# Side-chain replacements in a nanobody against an ERCC4 domain

The surface this nanobody covers is made of helices and an adjoining loop, where aromatic and aliphatic side chains lie among polar and acidic ones. It belongs to an ERCC4 domain-containing protein from Planctomycetota.

Target sequence: MDFRIVVDSREQEPYKFSCEVVNAKLDAGDYSVVGFEQRVAVERKSLRDFVGTVIHDFDRFARELAKLSAMESACIVVEADLTAVLCGEHADALRAVTPQSLLGASAYIDTRFRVPVYWCGSRSAAARFTDTYLRSFVRVISNGGDLHRE

Starting nanobody: EVQLVESGGGLVQPGGSLRLSCAASGFDFYGHYMSWVRQAPGKGLEWVATIIPFSNDTDYVDSVQGRFTISRDNAKKSLYLQMNSLRAEDTAVYYCARAPYRASEEELRRAKRGQGTLVTVSS

Backbone model:
């Protein structure tokens, strides 16, 4: 079975992948795999997107999180370095939240909704992680392993 | 649906104290700005204090700094305002609101808020 990544049709500047890509509307997340659209997803957030989610859109995002948490595997990738943010970098992007608020949000999203938040450091690293994460899901399923998500 | 219900207002003498409470429901309480906003007789809405989402970080308007303490209990979905050393100018209807810190009057008018609780500070 050929590995093909689904890119959500609303993603304006999608990551570039070496595999074949299909554009389609996803119920949740920005990236998934053809044939597994209801089973695995990755949600992409720039630092500004993540901050905006905490400040202005959390009610809407919580509905998105509920959909992601219902999947066998789902995560959020953040295109920034958590250590840099905690050390005071990118202060302009934080606006009306604090570094502690972002740390708290990351922990809460995982503990409340069981959707891990990965601070990937950069956009390029987040793209590499997204590709790797989706391939890992397919490999585990292909080897007859169960994804244990509780 | 979002509901916010304030209580604890009343008549107090200058220098006195009051504790306001707000019961919240219908939303993820921990993940929203929660603010106290007041409206003095014949005046517009004024932002008083905020607790910042996903943290216990707080901010206050200068006129209440050191006298008022905002807090919350996430398990009970309750917001509080401890008001000490009350002054006549603190007389207002106090509202519990989902509003960001230092919100403008226009932003405050658009914010979800309760019915309010009257605080009167008078000799």
């Amino acid at each position: 079975m050929d590995f093909r990544i689904v890119v959500d049709s609303r993603e304006q500047e999608p990551y570039k992948f070496s595999c074949e890509v299909v554009n389609a509307k996803l119920d949740a997340g920005d990236y998934s795999v053809v044939g597994f659209e209801q089973r695995v997803a990755v949600e992409r957030k720039s630092l500004r997107d993540f901050v905006g989610t905490v400040i202005h859109d959390f009610d809407r995002f919580a509905r998105e999180l509920a959909k992601l948490s219902a999947m066998e595997s789902a995560c959020i990738v953040v295109e920034a370095d958590l250590t840099a943010v905690l050390c005071g970098e990118h202060a302009d992007a934080l606006r009306a939240v604090t570094p502690q608020s972002l740390l708290g949000a990351s922990a809460y999203i995982d503990t409340r909704f069981r959707v891990p938040v990965y601070w990937c450091g950069s956009r390029s690293a987040a793209a590499r992680f997204t590709d790797t994460y989706l391939r890992s899901f397919v490999r585990v399923i292909s080897n007859g392993g169960d994804l244990h998500r509780e | 649906e979002v509901q916010l219900v304030e209580s604890g207002g009343g008549l107090v003498q200058p220098g006195g104290s009051l504790r306001l409470s707000c019961a919240a429901s219908g939303f993820d309480f921990y993940g929203h700005y929660m603010s106290w906003v007041r409206q003095a007789p014949g005046k517009g809405l004024e932002w008083v204090a905020t607790i910042i989402p996903f943290s216990n970080d707080t901010d206050y308007v200068d006129s209440v700094q050191g006298r008022f303490t905002i807090s919350r209990d996430n398990a009970k979905k309750s917001l509080y305002l401890q008001m000490n050393s009350l002054r006549a100018e603190d007389t207002a209807v106090y509202y519990c609101a989902r509003a960001p810190y230092r919100a403008s009057e226009e932003e405050l008018r658009r914010a979800k808020r309760g019915q309010g609780t009257l605080v009167t500070v008078s000799s």

Every structure and binding effect described here is computed, not measured. Each candidate carries a replacement in one of the binder's loops (CDR1, CDR2 or CDR3) and is compared with the template, the best design so far. Residues are numbered sequentially along each chain, not by an antibody scheme.

## S55D

S55D, in CDR2, is predicted to be harmful. The binder's Ser55 rests against target Ser101, whereas the aspartate candidate cannot be placed reliably on the target. A larger, charged group may be hard to accommodate so close to the surface, where it would have to shed water.

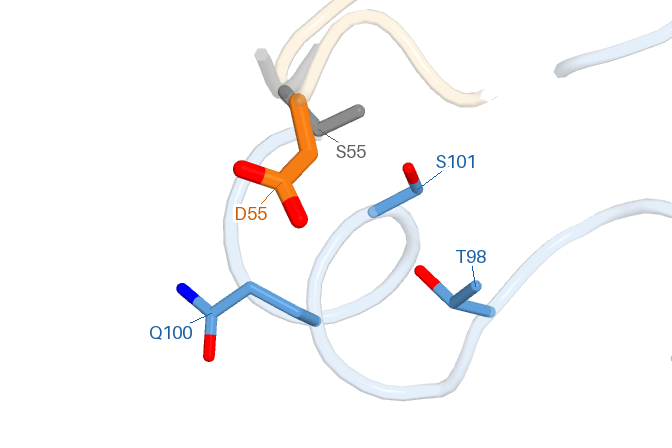
S55D is shown with the old side chain in gray, the new one in orange, and target Thr98, Gln100 and Ser101 in blue. Throughout, dashed lines are the polar contacts of just the one model drawn; a bond that most other predictions lack is treated as absent in the text.

## P53L

The prediction for P53L, also in CDR2, is harmful. The backbone of binder Pro53 forms a hydrogen bond to target Ser101, and with leucine the binding mode becomes uncertain. Proline's compact ring restricts the backbone, which may keep the loop shaped for that bond.

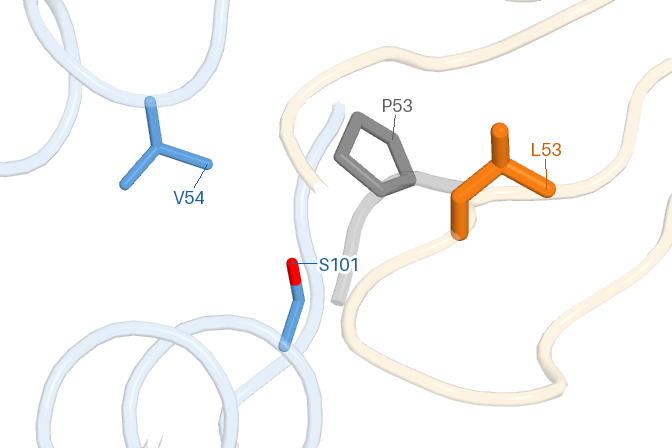
The P53L candidate is laid onto the template's pose, beside target Val54 and Ser101.

## F54R

F54R is predicted to be very harmful. In CDR2, the binder's Phe54 nestles among target Val54, Phe58, Ser101, Gly104, Ala105 and Tyr108. No convincing complex emerges with arginine. The small glycine and alanine leave room for a flat ring, and this largely nonpolar site probably offers little to compensate a buried charge.

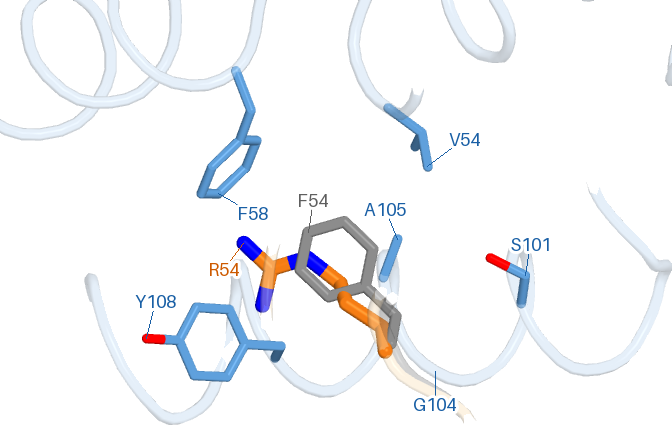
F54R appears among target Val54, Phe58, Ser101, Gly104, Ala105 and Tyr108.

## Y33F

In CDR1, Y33F is predicted to be helpful. The binder's Tyr33 touches target Ile55 and Ala96 and hydrogen-bonds to the Ala96 backbone. Phenylalanine gives up that bond, keeps both neighbours and also meets target His56. The hydroxyl may cost more to strip of water than its bond repays, or may hold the ring away from a better fit. This candidate becomes the template.

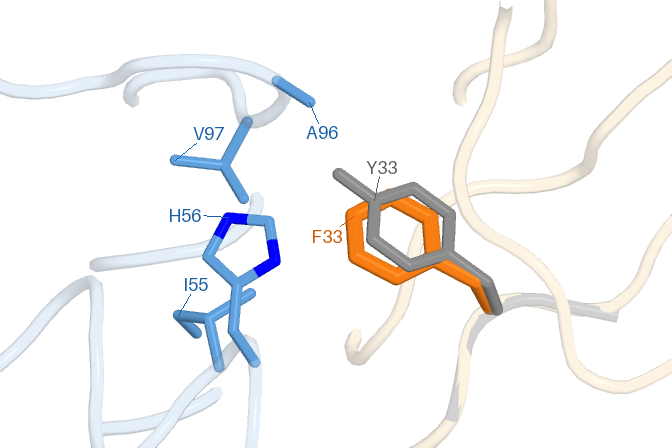
Y33F is drawn with target Ile55, His56, Ala96 and Val97.

## G31L

On the new template, G31L is predicted to be strongly harmful. Binder Gly31, in CDR1, only grazes target Ile55 and Phe58, and the leucine candidate finds no dependable orientation. Any space beside the glycine may be too small for so bulky a side chain.

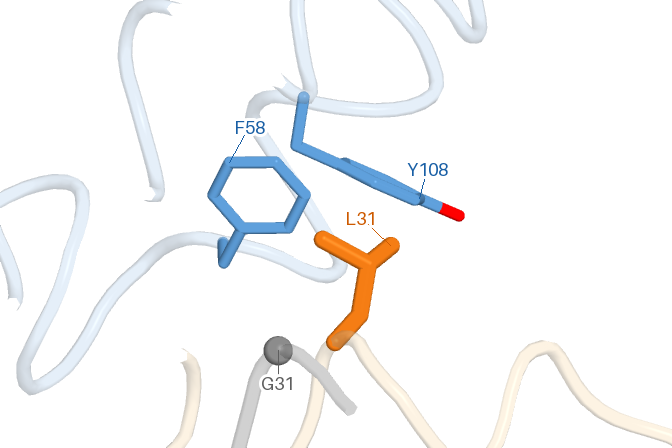
G31L sits beside target Phe58 and Tyr108.

## S55L

A very harmful effect is predicted for S55L. In this template the binder's Ser55 lies against target Gln100 and Ser101, while leucine leaves the complex poorly defined. Leucine is uncharged, so taken with the aspartate result it suggests that size matters here.

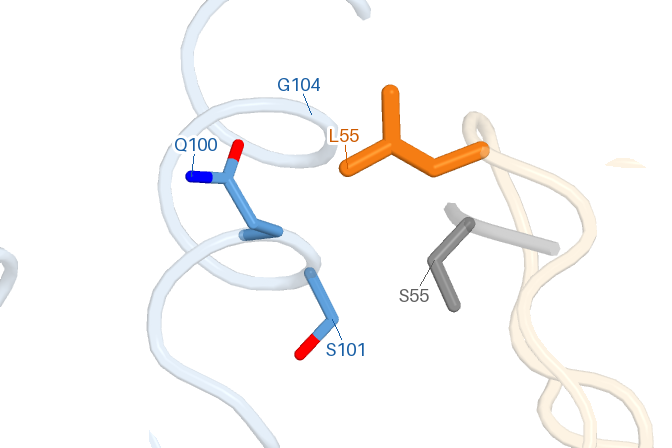
S55L is shown near target Gln100, Ser101 and Gly104.

## H32Y

The CDR1 replacement H32Y is predicted to be highly harmful. Binder His32 hydrogen-bonds to target Asp59, but the tyrosine candidate has no trustworthy placement. Although tyrosine can also donate a hydrogen bond, its hydroxyl lies farther from the backbone and may overshoot the partner.

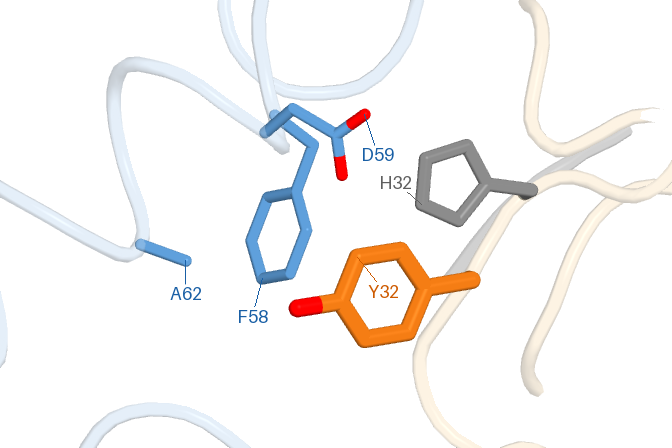
H32Y appears with target Phe58, Asp59 and Ala62.

## P53L with Phe33 in place

Made on the template carrying Y33F, P53L is predicted to be very harmful. Here binder Pro53 touches target Ile55 as well as bonding through its backbone to target Ser101. Leucine again leaves the binding mode unresolved, which supports a role for proline's shape in either background.

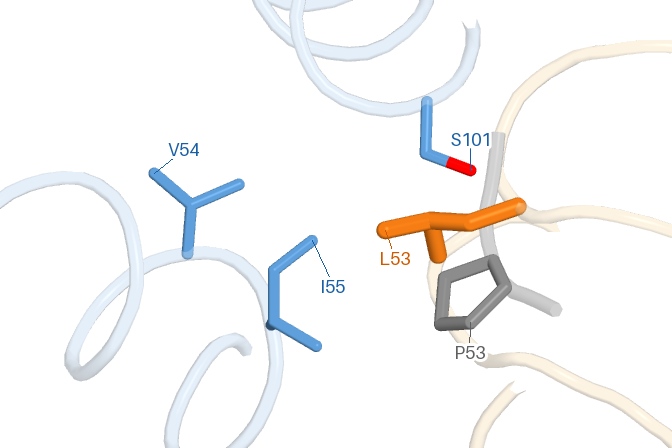
P53L is drawn beside target Val54, Ile55 and Ser101.

## H32R

H32R comes out as harmful in the prediction. The hydrogen bond from binder His32 to target Asp59 becomes a salt bridge from arginine. Pairing opposite charges looks attractive, but a long, flexible side chain pays to be fixed in place. As with tyrosine, the extra reach may suit this site less well than the compact histidine does.

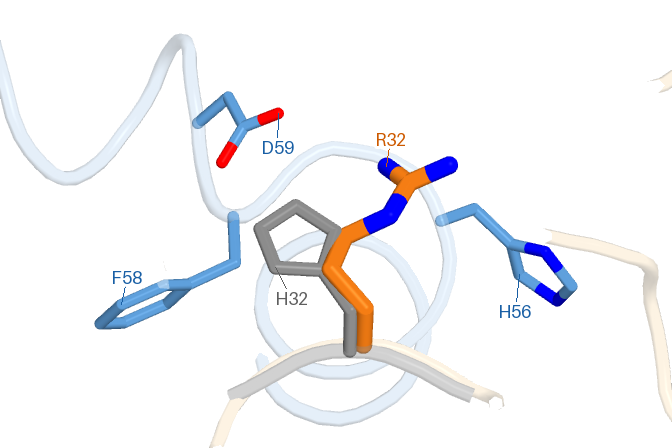
H32R is shown with target His56, Phe58 and Asp59.

## D28S

D28S, in CDR1, is predicted to be harmful. The binder's Asp28 contacts target Phe58 and Tyr108 and forms a hydrogen bond with the latter. Serine retains only the Phe58 contact, probably because it is too short to reach the tyrosine's hydroxyl.

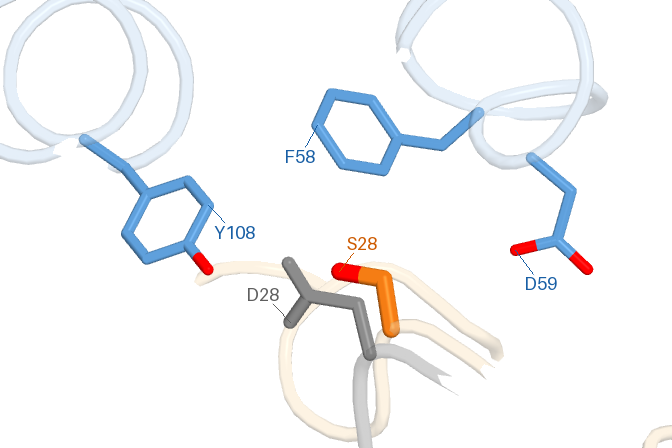
D28S appears near target Phe58, Asp59 and Tyr108.

## Y30D

For Y30D, the predicted effect is severely harmful. Binder Tyr30, in CDR1, leans on target Tyr108, and the aspartate candidate does not settle into a credible complex. A small, charged group is probably a poor substitute for a broad ring next to another aromatic side chain.

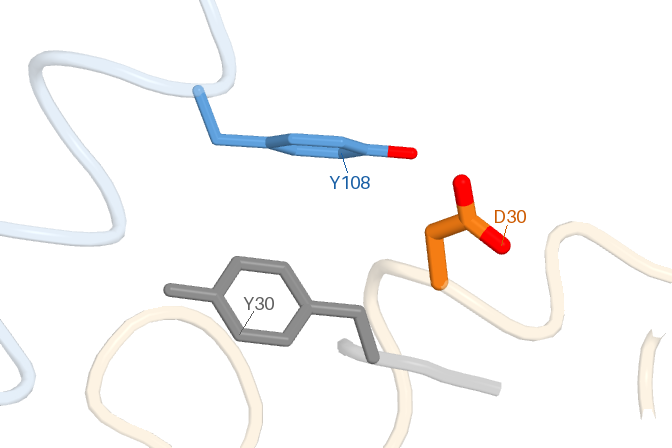
Y30D is drawn next to target Tyr108.

## G31T

G31T is predicted to be helpful. Where binder Gly31 hardly reaches target Ile55 and Phe58, threonine fits against target Phe58 and Tyr108. The binder's Asp28 meanwhile loses its close packing with those same rings. Given the leucine result, the site seems to have room for a short side chain but not a long one. The template now carries Y33F+G31T.

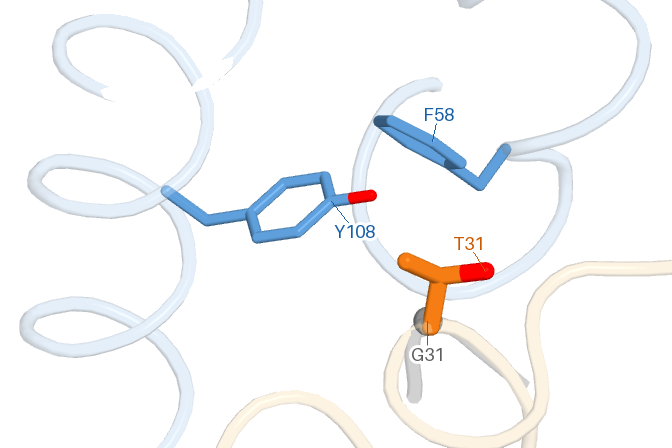
G31T is shown beside target Phe58 and Tyr108.

## S55N

The prediction marks S55N as very harmful. Binder Ser55 contacts target Gln100 and Ser101, but asparagine keeps only Gln100. Nearby, the binder's Asp57 loses both its hydrogen bond and its packing with target Thr98. Acidic, nonpolar and neutral polar replacements all fare worse than serine, suggesting that added bulk displaces this part of CDR2.

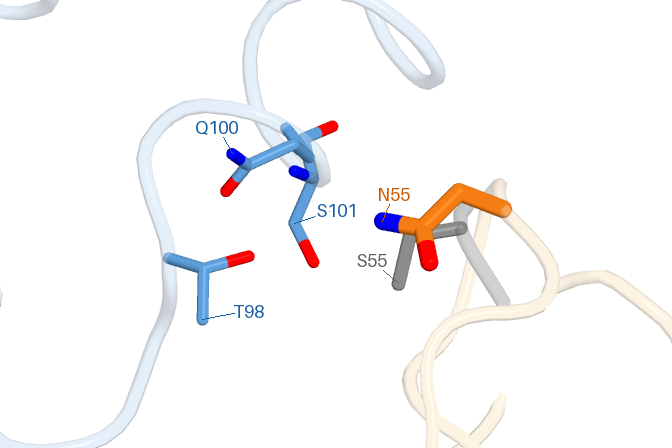
S55N appears with target Thr98, Gln100 and Ser101.

## T31P

T31P is predicted to be strongly harmful. Like the binder's Thr31, proline touches target Phe58 and Tyr108, so the differences lie elsewhere. Binder Asp28 gains a salt bridge to target Arg112, while binder Phe54 loses contact with target Ile55 and Phe58. Proline may reshape CDR1 and shift the nanobody, exchanging valuable nonpolar packing for a less useful charge pair.

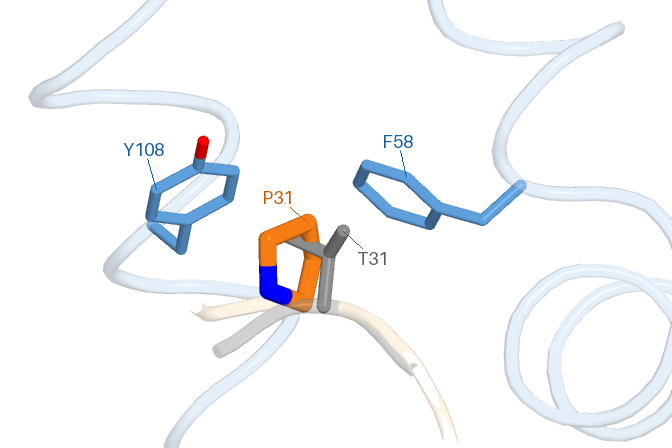
T31P is drawn with target Phe58 and Tyr108.

## R98N

In CDR3, R98N is predicted to be harmless, leaving the design about level with the template. Binder Arg98 forms a salt bridge with target Asp59, whereas asparagine makes no lasting contact with the target. The bridge apparently contributes little overall, perhaps because water satisfies those charges nearly as well. With no clear gain, the template keeps arginine.

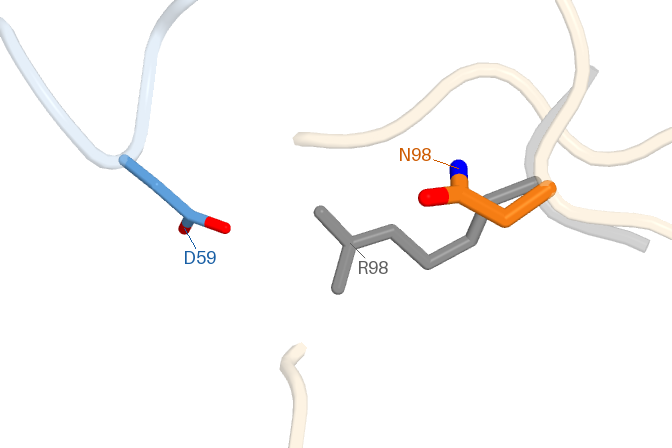
R98N is shown near target Asp59.

## Y101P

A helpful effect is predicted for Y101P, also in CDR3. Both tyrosine and proline at binder position 101 rest on target Ala96, so the contacts do not explain the gain. One possibility is that proline stiffens the loop in a shape suited to the complex. The template becomes Y33F+G31T+Y101P.

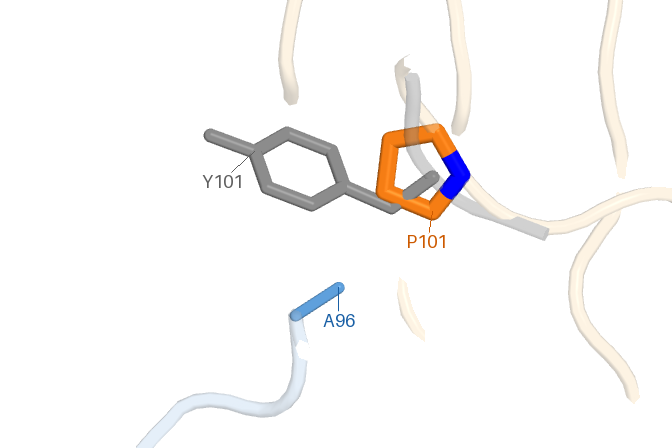
Y101P appears beside target Ala96.

## F33S

F33S is predicted to be harmful. In the current template, binder Phe33 lies against target His56 and Val97, while serine merely brushes target Ile55. The binder's Phe54 also trades its contact with target Ile55 for one with target Val54. Position 33 can evidently spare tyrosine's hydroxyl, but seems to need the ring to fill the space.

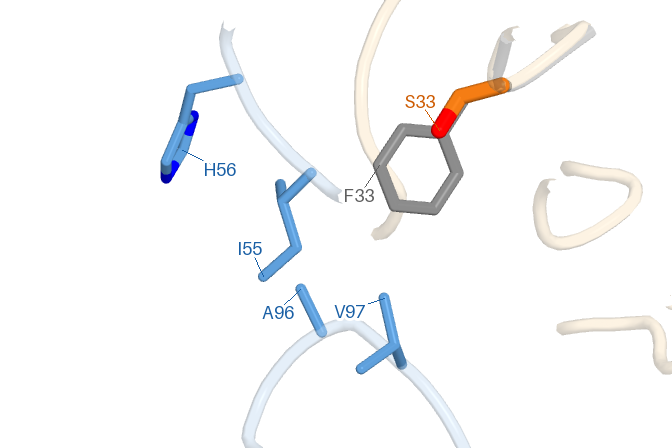
F33S is drawn with target Ile55, His56, Ala96 and Val97.

## P53R

The predicted effect of P53R is harmful. Arginine preserves binder Pro53's backbone hydrogen bond to target Ser101 and adds a bond to the backbone of target Ile55. However, binder Thr31 parts from target Phe58, and binder His32 and Arg98 both lose their links to target Asp59. Making room for the long side chain may disturb more than the new bond repays.

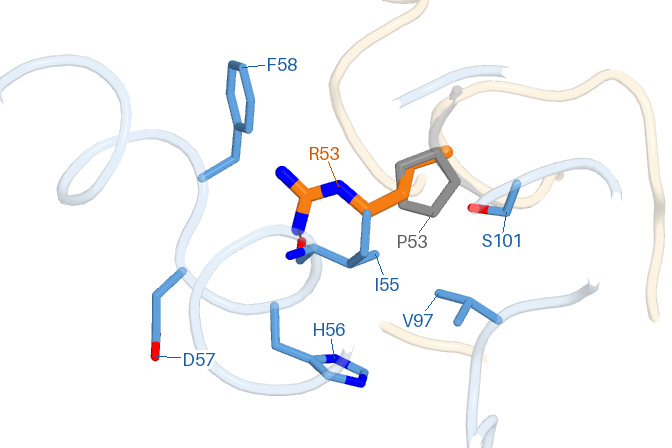
P53R is shown among target Ile55, His56, Asp57, Phe58, Val97 and Ser101.

## The final design: G31T+Y33F+Y101P

The best design overall carries G31T+Y33F+Y101P. It is predicted to be far better than the starting nanobody, with moderate confidence in the modelled interface.

Final sequence: EVQLVESGGGLVQPGGSLRLSCAASGFDFYTHFMSWVRQAPGKGLEWVATIIPFSNDTDYVDSVQGRFTISRDNAKKSLYLQMNSLRAEDTAVYYCARAPPRASEEELRRAKRGQGTLVTVSS

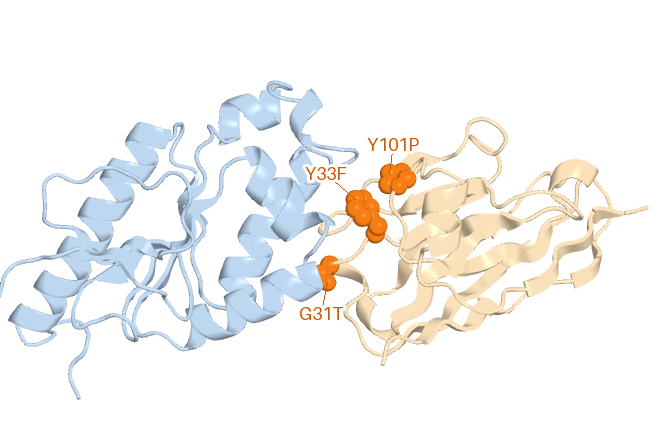
The whole final complex shows the target in pale blue and the binder in pale orange, with side chains that differ from the start as orange spheres.

## What this target wants from a binder

The predictions favor an interface built around aromatic rings. Binder Phe54 occupies the patch formed by target Ile55, Phe58, Ser101, Gly104, Ala105 and Tyr108. Binder Tyr30 meets target Tyr108, and binder Phe33, preferred to both tyrosine and serine, covers target His56 and Val97.

Around those rings, the predictions favor compact residues. In CDR1, these are Thr31 against target Phe58 and Tyr108, Asp28 bonded to target Tyr108, and His32 bonded to target Asp59. In CDR2, they are Pro53 and Ser55 beside target Ser101, with binder Asp57 reaching target Thr98. In CDR3, proline is preferred to tyrosine at position 101, while the salt bridge from Arg98 appears dispensable.

The binder changes to avoid, by the same predictions, are charged residues in place of the rings at 30 and 54, larger side chains at 32, 53 and 55, and leucine or proline at 31. A new hydrogen bond or salt bridge does not by itself promise better predicted binding, especially when it unseats contacts elsewhere.